The binder covered a largely helical surface of DNA polymerase subunit beta from Actinomycetes, possibly a single domain of that protein. Exposed aromatic and small nonpolar residues lay between an acidic patch and a basic one. Every structure here was predicted, and every verdict on binding was computed from those models rather than measured.

Target: MTLDDVRLHREEIIALGHRFGVRNVRVFGSVARREATASSDLDLLIDVEPGHGYFDMAAFALAVEDLLGVFTQVATEGGLKLRIRDRVLTEAVPV

Starting binder: MDRELAKRFLELYSEAEENWDEYDDDELKEIIKELIKILLDIVGDDDDEEVIEELLELVEEAFEEDSDVSYDQLYVNVGKEFLRELRKANR

Predicted complex (target, then binder):
Amino acid sequence: MTLDDVRLHREEIIALGHRFGVRNVRVFGSVARREATASSDLDLLIDVEPGHGYFDMAAFALAVEDLLGVFTQVATEGGLKLRIRDRVLTEAVPV
Amino acid sequence: MDRELAKRFLELYSEAEENWDEYDDDELKEIIKELIKILLDIVGDDDDEEVIEELLELVEEAFEEDSDVSYDQLYVNVGKEFLRELRKANR
């Protein structure tokens, strides 16, 4: 899964986000760095609207995984370990 | 899906989310391991067992000193696999 492949589905991913209270969908990790292999996960950095929680994030991740056929993980800025937060925020790019 | 196991998962998942900021790392690790153990009981010998067992490996990695795996990310992954099993049962 390449960043370009993810971005071909940009509108669908954003629509899934709205369905589950997820905004500001960004890609980070190996896909964002253009270093991903066929076995690489898709790592998404997201904002979660008030009134939504971990099950909404999980449902969003599952829906993206179904859409793209790649193991999909999601994180919020606040959920990132402090040690890596600046690196992740620097490398993250909008879908 | 065993309804008692599903109820147990949901109760623990929701309770832990409500009290998330009150747990130290050892408590979070044990809660996440318990959730995964319930998931393993739900899937039994299903094809999904291997994916769930990989979550156990991620728990140990996430709590290592230099791991980049976040606890939130792991917790969401556990919830995602539960939702996948719930969807399969409701087809």

The binder's first and fourth helices met the target's Tyr54 and Phe55, while the loop before helix 4 followed the target's Lys81 and Arg83. This design began as the current lead, and each step was built on and compared with the lead of the moment.

The first step combined E17L and Y71F. Binder Glu17 had rested against target Tyr54 and hydrogen-bonded to its backbone, while binder Tyr71 grazed target Lys81. The pair underperformed badly in silico. Leucine kept the packing but not the bond, Phe71 made no steady contact, and binder Tyr13 left Tyr54, suggesting a weakened hold around that ring.

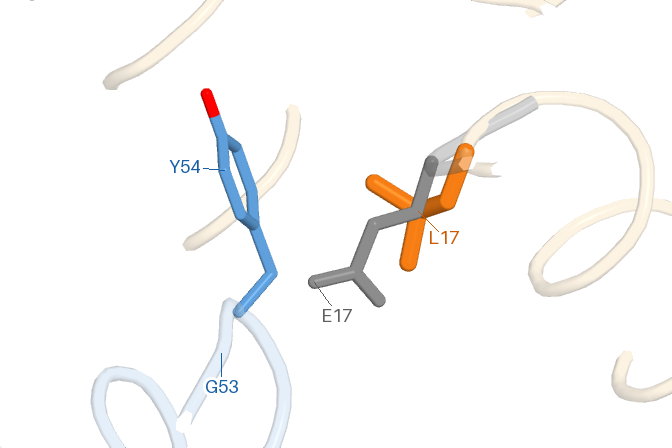
E17L beside target Gly53 and Tyr54, with the old side chain gray, the new one orange and target residues blue. Only one of the repeated predictions is pictured each time, with dashes for its possible hydrogen bonds; the text counts only contacts that most of the models share.

Next came K80R and R87K. Binder Lys80 had lain across target Ala58, Ala61, Leu62 and Phe71, pairing with Glu65 and bonding to the Thr72 backbone. Binder Arg87 touched target Leu62 and paired with Asp66. The exchange was computed to be unfavorable. The salt bridges survived, but both residues left Leu62 and Arg80 also left Ala61, so lost packing may have mattered.

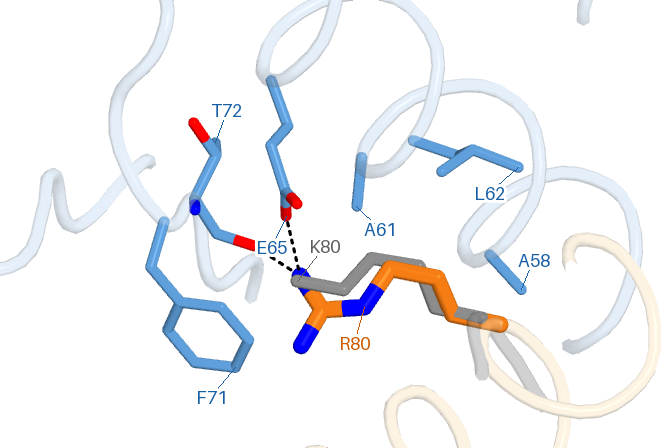
K80R with target Ala58, Ala61, Leu62, Glu65, Phe71 and Thr72.

V69K and K80A changed the same lysine along with binder Val69, whose backbone bonded to target Lys81. This design underperformed in silico. The backbone bond persisted, but Ala80 reached only target Leu62. Losing the lysine's long nonpolar stem and charged tip was the likely cost.

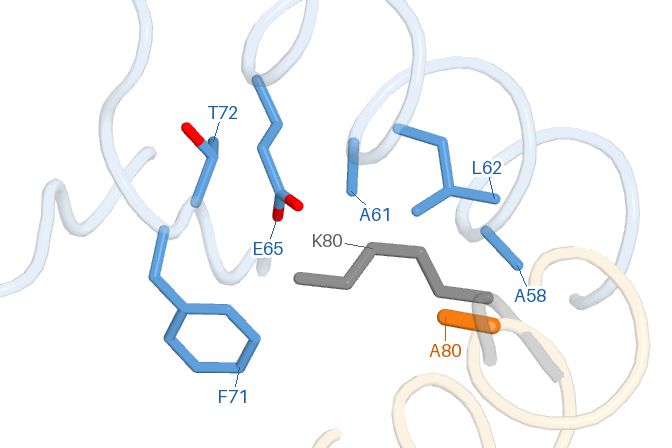
K80A with target Ala58, Ala61, Leu62, Glu65, Phe71 and Thr72.

N77H and F82L replaced binder Asn77, hydrogen-bonded to target Gln73, and binder Phe82, which leaned on target Phe55. The computed result was level with the current lead. His77 moved to target Phe71 and Leu82 still met Phe55, perhaps compensating for what was removed.

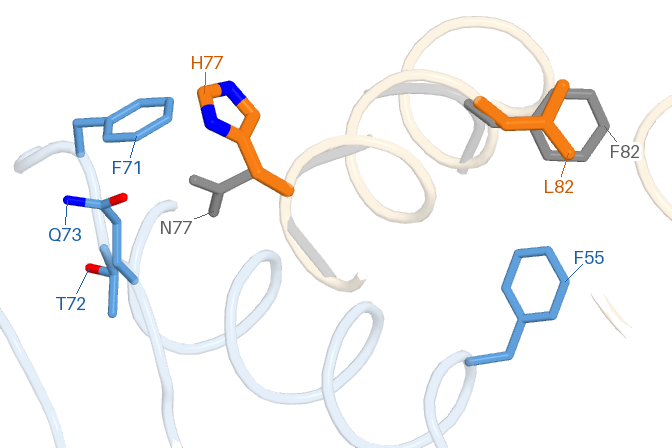
N77H and F82L with target Phe55, Phe71, Thr72 and Gln73.

N77L revisited that asparagine, alongside L83I, where the binder's leucine had covered target Phe55, Ala58 and Ala59. Little changed in silico. Leu77 touched target Phe71 and Gln73, and Ile83 added Leu62. The asparagine's hydrogen bond seemed dispensable, and the nonpolar patch appeared to accept either aliphatic shape.

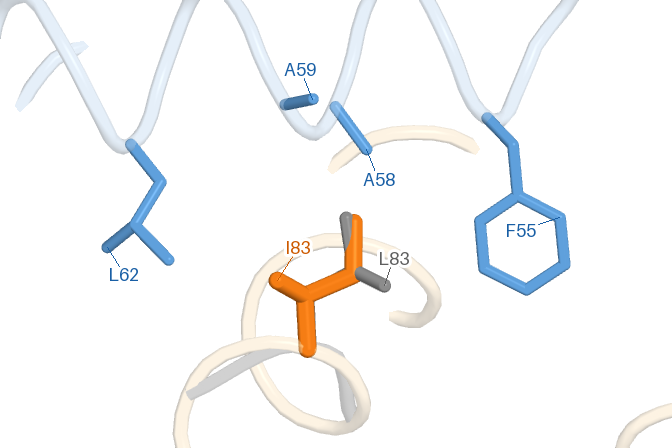
L83I with target Phe55, Ala58, Ala59 and Leu62.

E64W, at a binder glutamate that brushed target Lys81, was paired with K80R at the lysine spanning target Ala58 to Thr72. They were computed to be neutral. Trp64 bonded to Lys81 through its backbone, and this time Arg80 kept all the lysine's partners, so arginine was not necessarily a liability.

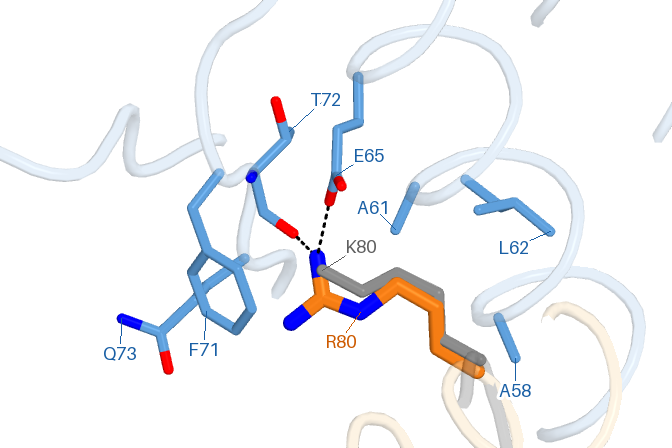
K80R with target Ala58, Ala61, Leu62, Glu65, Phe71, Thr72 and Gln73.

F82Y and R84H altered binder Phe82, against target Phe55, and binder Arg84, which touched target Leu62 and paired with Glu65. The design matched the current lead in silico. Both kept their packing, but His84 lost the salt bridge, possibly tolerated because binder Lys80 still engaged Glu65.

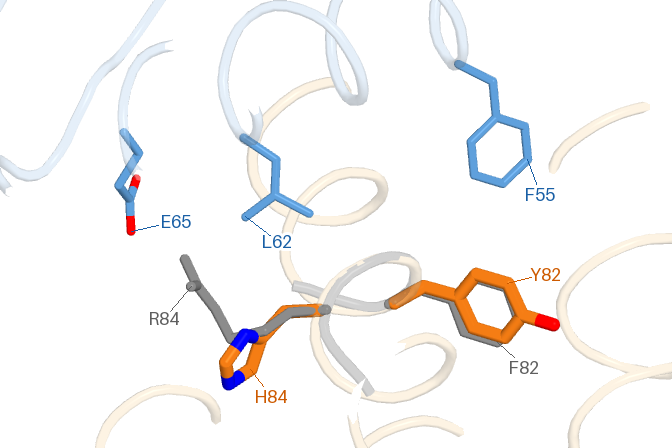
R84H and F82Y with target Phe55, Leu62 and Glu65.

In the following step, L10A and Y75W changed binder Leu10 and Tyr75, which contacted target Phe55 and Tyr54 respectively. The edits were computed to be unfavorable. Ala10 hardly reached Phe55, while Trp75 stayed on Tyr54. Thinner cover over Phe55 or the bulkier ring could have been responsible.

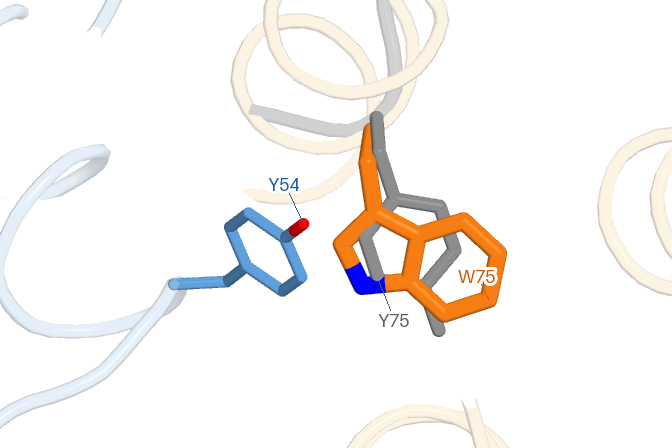
Y75W beside target Tyr54.

S67M and Q73H involved binder Ser67, backbone-bonded to target Lys81 and Arg83, and binder Gln73, which lay against the target's own Gln73. Together they underperformed in silico. Met67 preserved the bonds, but His73 only skimmed target Val74 and binder Asn77 lost its packing, hinting at a poorer fit along the target strand.

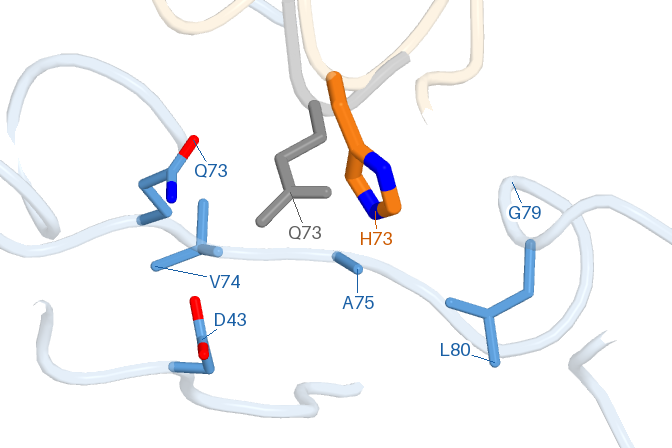
Q73H with target Asp43, Gln73, Val74, Ala75, Gly79 and Leu80.

Y75I and F82I replaced the binder rings facing target Tyr54 and Phe55. This was computed to be strongly unfavorable. Both isoleucines still touched those partners, though binder Lys80 lost target Phe71. Branching near the backbone may have suited these helical sites poorly, but neither edit was tested alone.

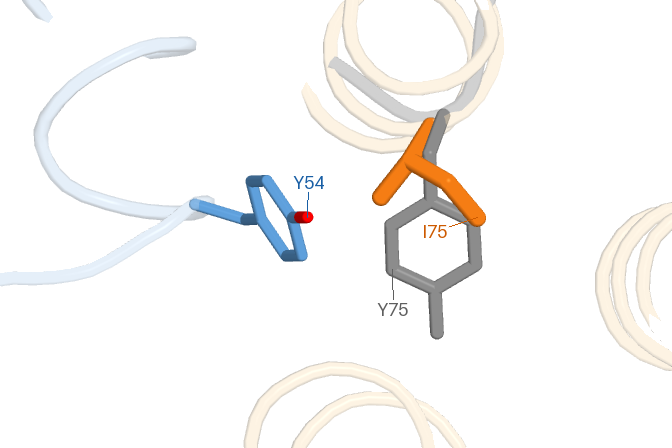
Y75I beside target Tyr54.

D72A and Y75F came next. Binder Asp72 had hydrogen-bonded to target Tyr54 and touched Gly79, with binder Tyr75 also against Tyr54. The computed outcome was essentially unchanged. Ala72 retained only Gly79 and Phe75 remained on Tyr54, so the lost bond was either minor or offset.

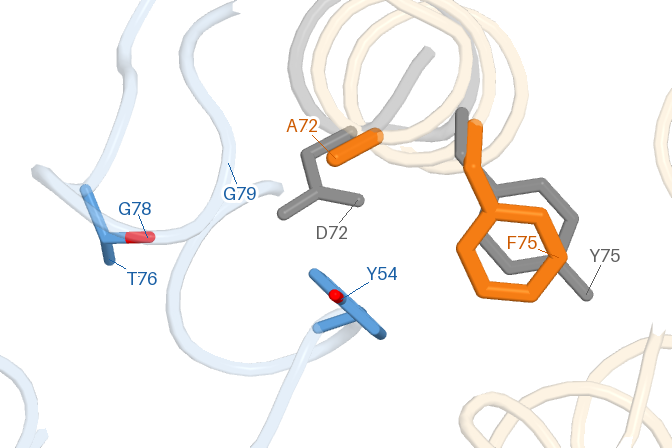
D72A and Y75F with target Tyr54, Thr76, Gly78 and Gly79.

V76F and K80L changed binder Val76, nestled among target Tyr54, Met57, Ala58 and Val74, and the lysine that paired with target Glu65. The design underperformed by a wide margin in silico. No reliable bound arrangement emerged, leaving new contacts unknown. Phenylalanine may have overfilled the valine's niche, and leucine could not supply a charge.

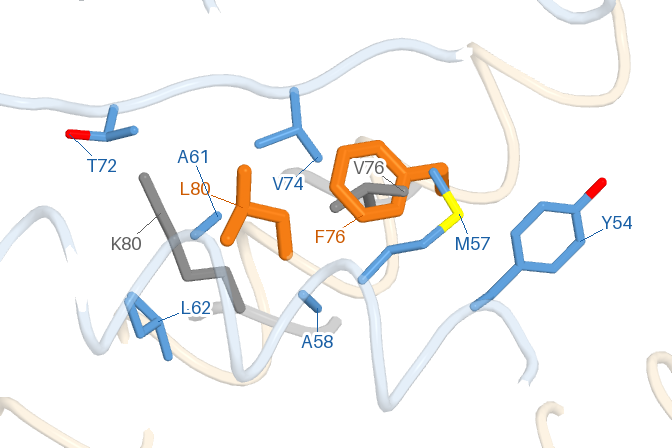
K80L and V76F with target Tyr54, Met57, Ala58, Ala61, Leu62, Thr72 and Val74.

A62P and D68N acted on binder Ala62, backbone-bonded to target Lys81, and binder Asp68, which paired with target Arg83 and Arg87 and touched Ile84. The result was computed to be neutral. Asn68 kept only Ile84, and binder Pro62 and Val69 lacked their Lys81 bonds. The contacts did not explain this tolerance.

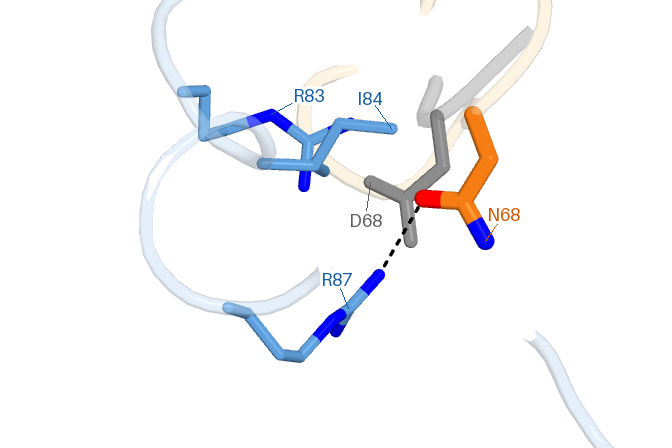
D68N with target Arg83, Ile84 and Arg87.

G44E and V69L changed binder Gly44, which had no steady target contact, and Val69, backbone-bonded to target Lys81. The pair outperformed the current lead in silico and replaced it. Glu44 stayed off the target and Leu69 kept the same bond, so any benefit may have come indirectly through the binder's loops.

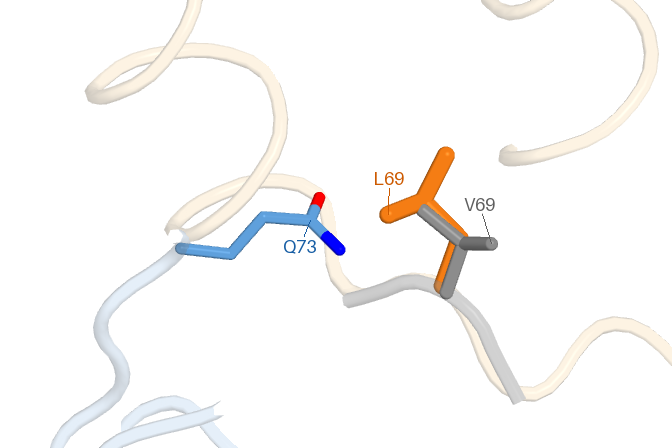
V69L near target Gln73.

On that background, F63G removed a binder ring with no lasting target contact, and Y75F trimmed the tyrosine facing target Tyr54. These edits were computed to be favorable and joined the current lead. Gly63 made no contact and Phe75 still met Tyr54. Glycine may have eased the turn into the loop, although credit could not be separated.

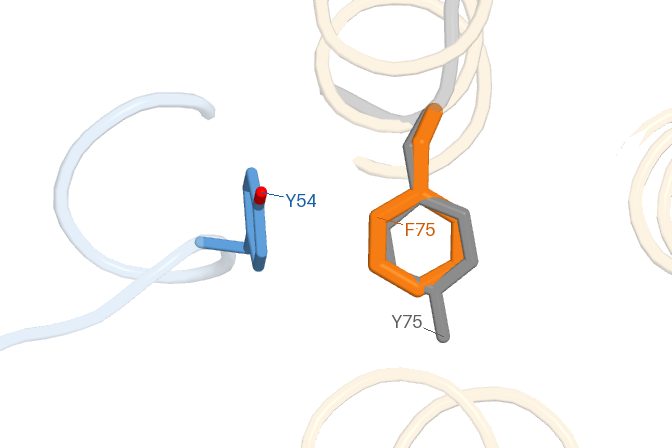
Y75F beside target Tyr54.

D47E and D66S altered binder Asp47, off the interface, and binder Asp66, backbone-bonded to target Arg83. The design held level in silico. Glu47 remained unengaged, Ser66 only grazed Arg83, and binder Leu69 lost its bond to target Lys81, suggesting some slack in this loop.

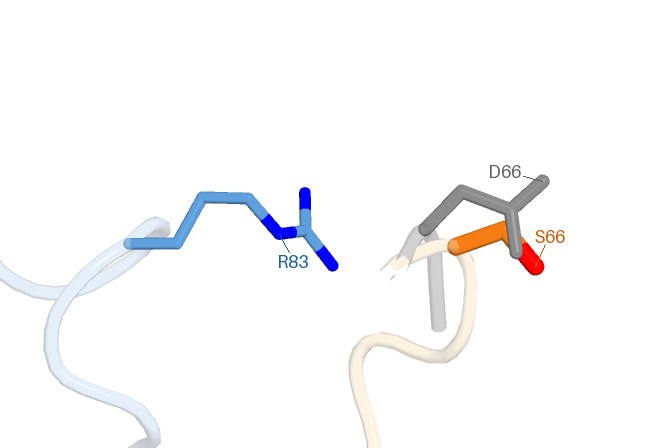
D66S beside target Arg83.

F9V and N77Y replaced binder Phe9, faintly touching target Phe55, and Asn77, bonded to target Gln73. They were computed to be unfavorable. Val9 settled against Phe55 and Tyr77 against target Phe71, but binder Gln73 lost target Ala75 and Lys80 lost Leu62. The large tyrosine may have displaced its neighbors.

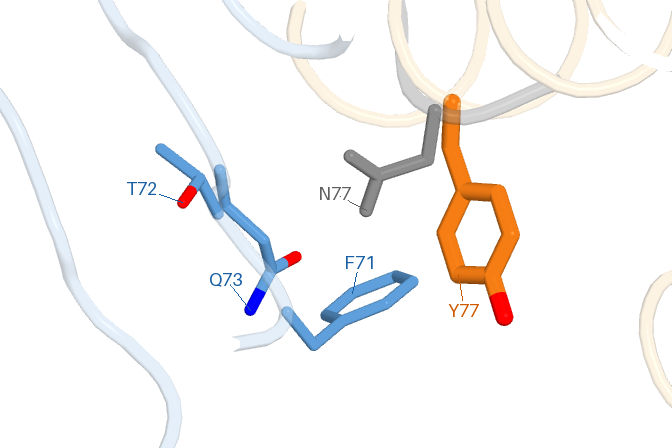
N77Y with target Phe71, Thr72 and Gln73.

E65P and D66S changed binder Glu65 and Asp66, both backbone-bonded to target Arg83. No clear difference appeared in silico. Both bonds survived, consistent with their needing no particular side chain.

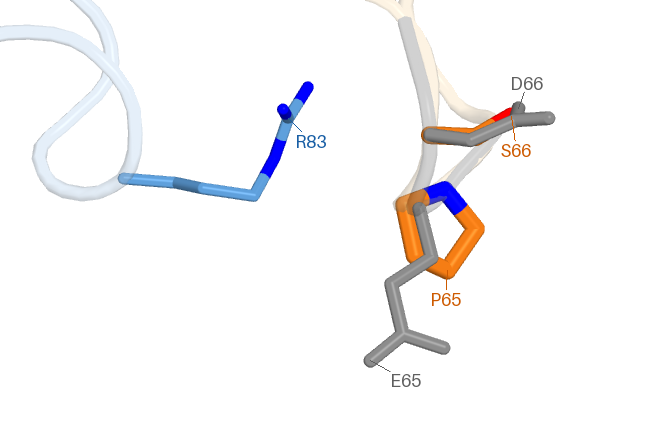
E65P and D66S beside target Arg83.

Y13A and R87L changed binder Tyr13, against target Tyr54 and Phe55, and binder Arg87, against target Leu62 and Asp66. The computed result tied the current lead. Ala13 kept only Phe55 and Leu87 lost the salt bridge. Binder Phe82 and Leu83 left Phe55, and Asp72 lost its Tyr54 bond, but new backbone bonds from binder Phe75 and Gly79 to Tyr54 may have compensated.

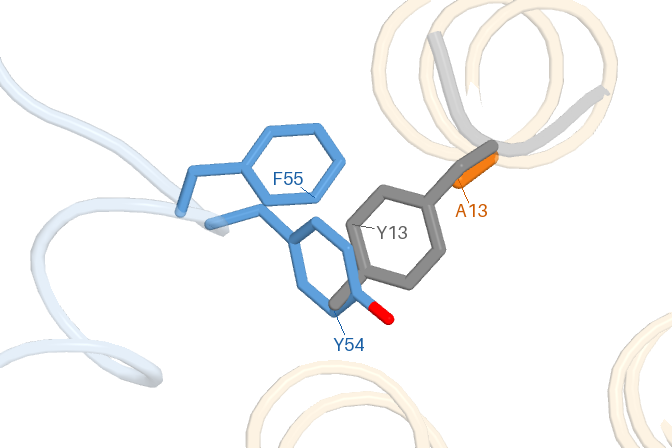
Y13A with target Tyr54 and Phe55.

The best design carried G44E, F63G, V69L and Y75F. It greatly outperformed the start in silico, with a confidently predicted interface.

Final binder: MDRELAKRFLELYSEAEENWDEYDDDELKEIIKELIKILLDIVEDDDDEEVIEELLELVEEAGEEDSDLSYDQLFVNVGKEFLRELRKANR

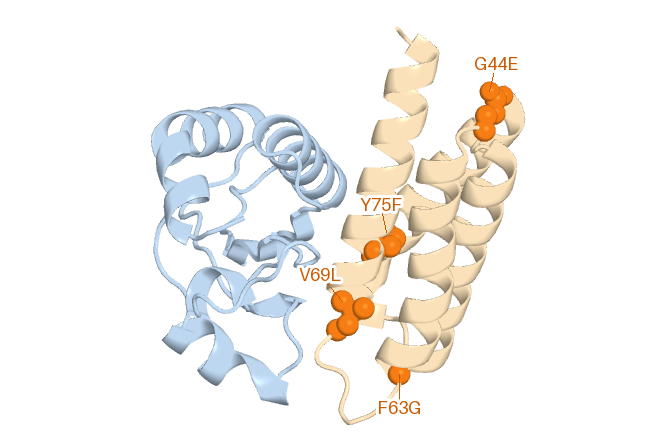
The final complex, with the target pale blue, the binder pale orange and side chains differing from the start as orange spheres.

The predictions favored enclosing target Tyr54 and Phe55 with binder Leu10, Trp20, a hydrogen-bonding Glu17, a phenylalanine or tyrosine at 75, and nonpolar bulk at 82 and 83. Beside target Met57 and Ala58, they favored a compact Val76 and a long, positive residue at 80 that crossed the nonpolar patch to target Glu65. The binder loop held target Lys81 and Arg83 mainly through backbone bonds and accepted varied side chains, with Gly63 and Leu69 in the best version. Salt bridges from binder positions 68, 84 and 87 appeared more expendable.

Because edits came in pairs, the cautions remained provisional. The models disfavored designs that stripped the charge from binder position 80, enlarged 76, put isoleucine at both 75 and 82, shrank 10 while enlarging 75, or carried leucine at 17, histidine at 73 or tyrosine at 77.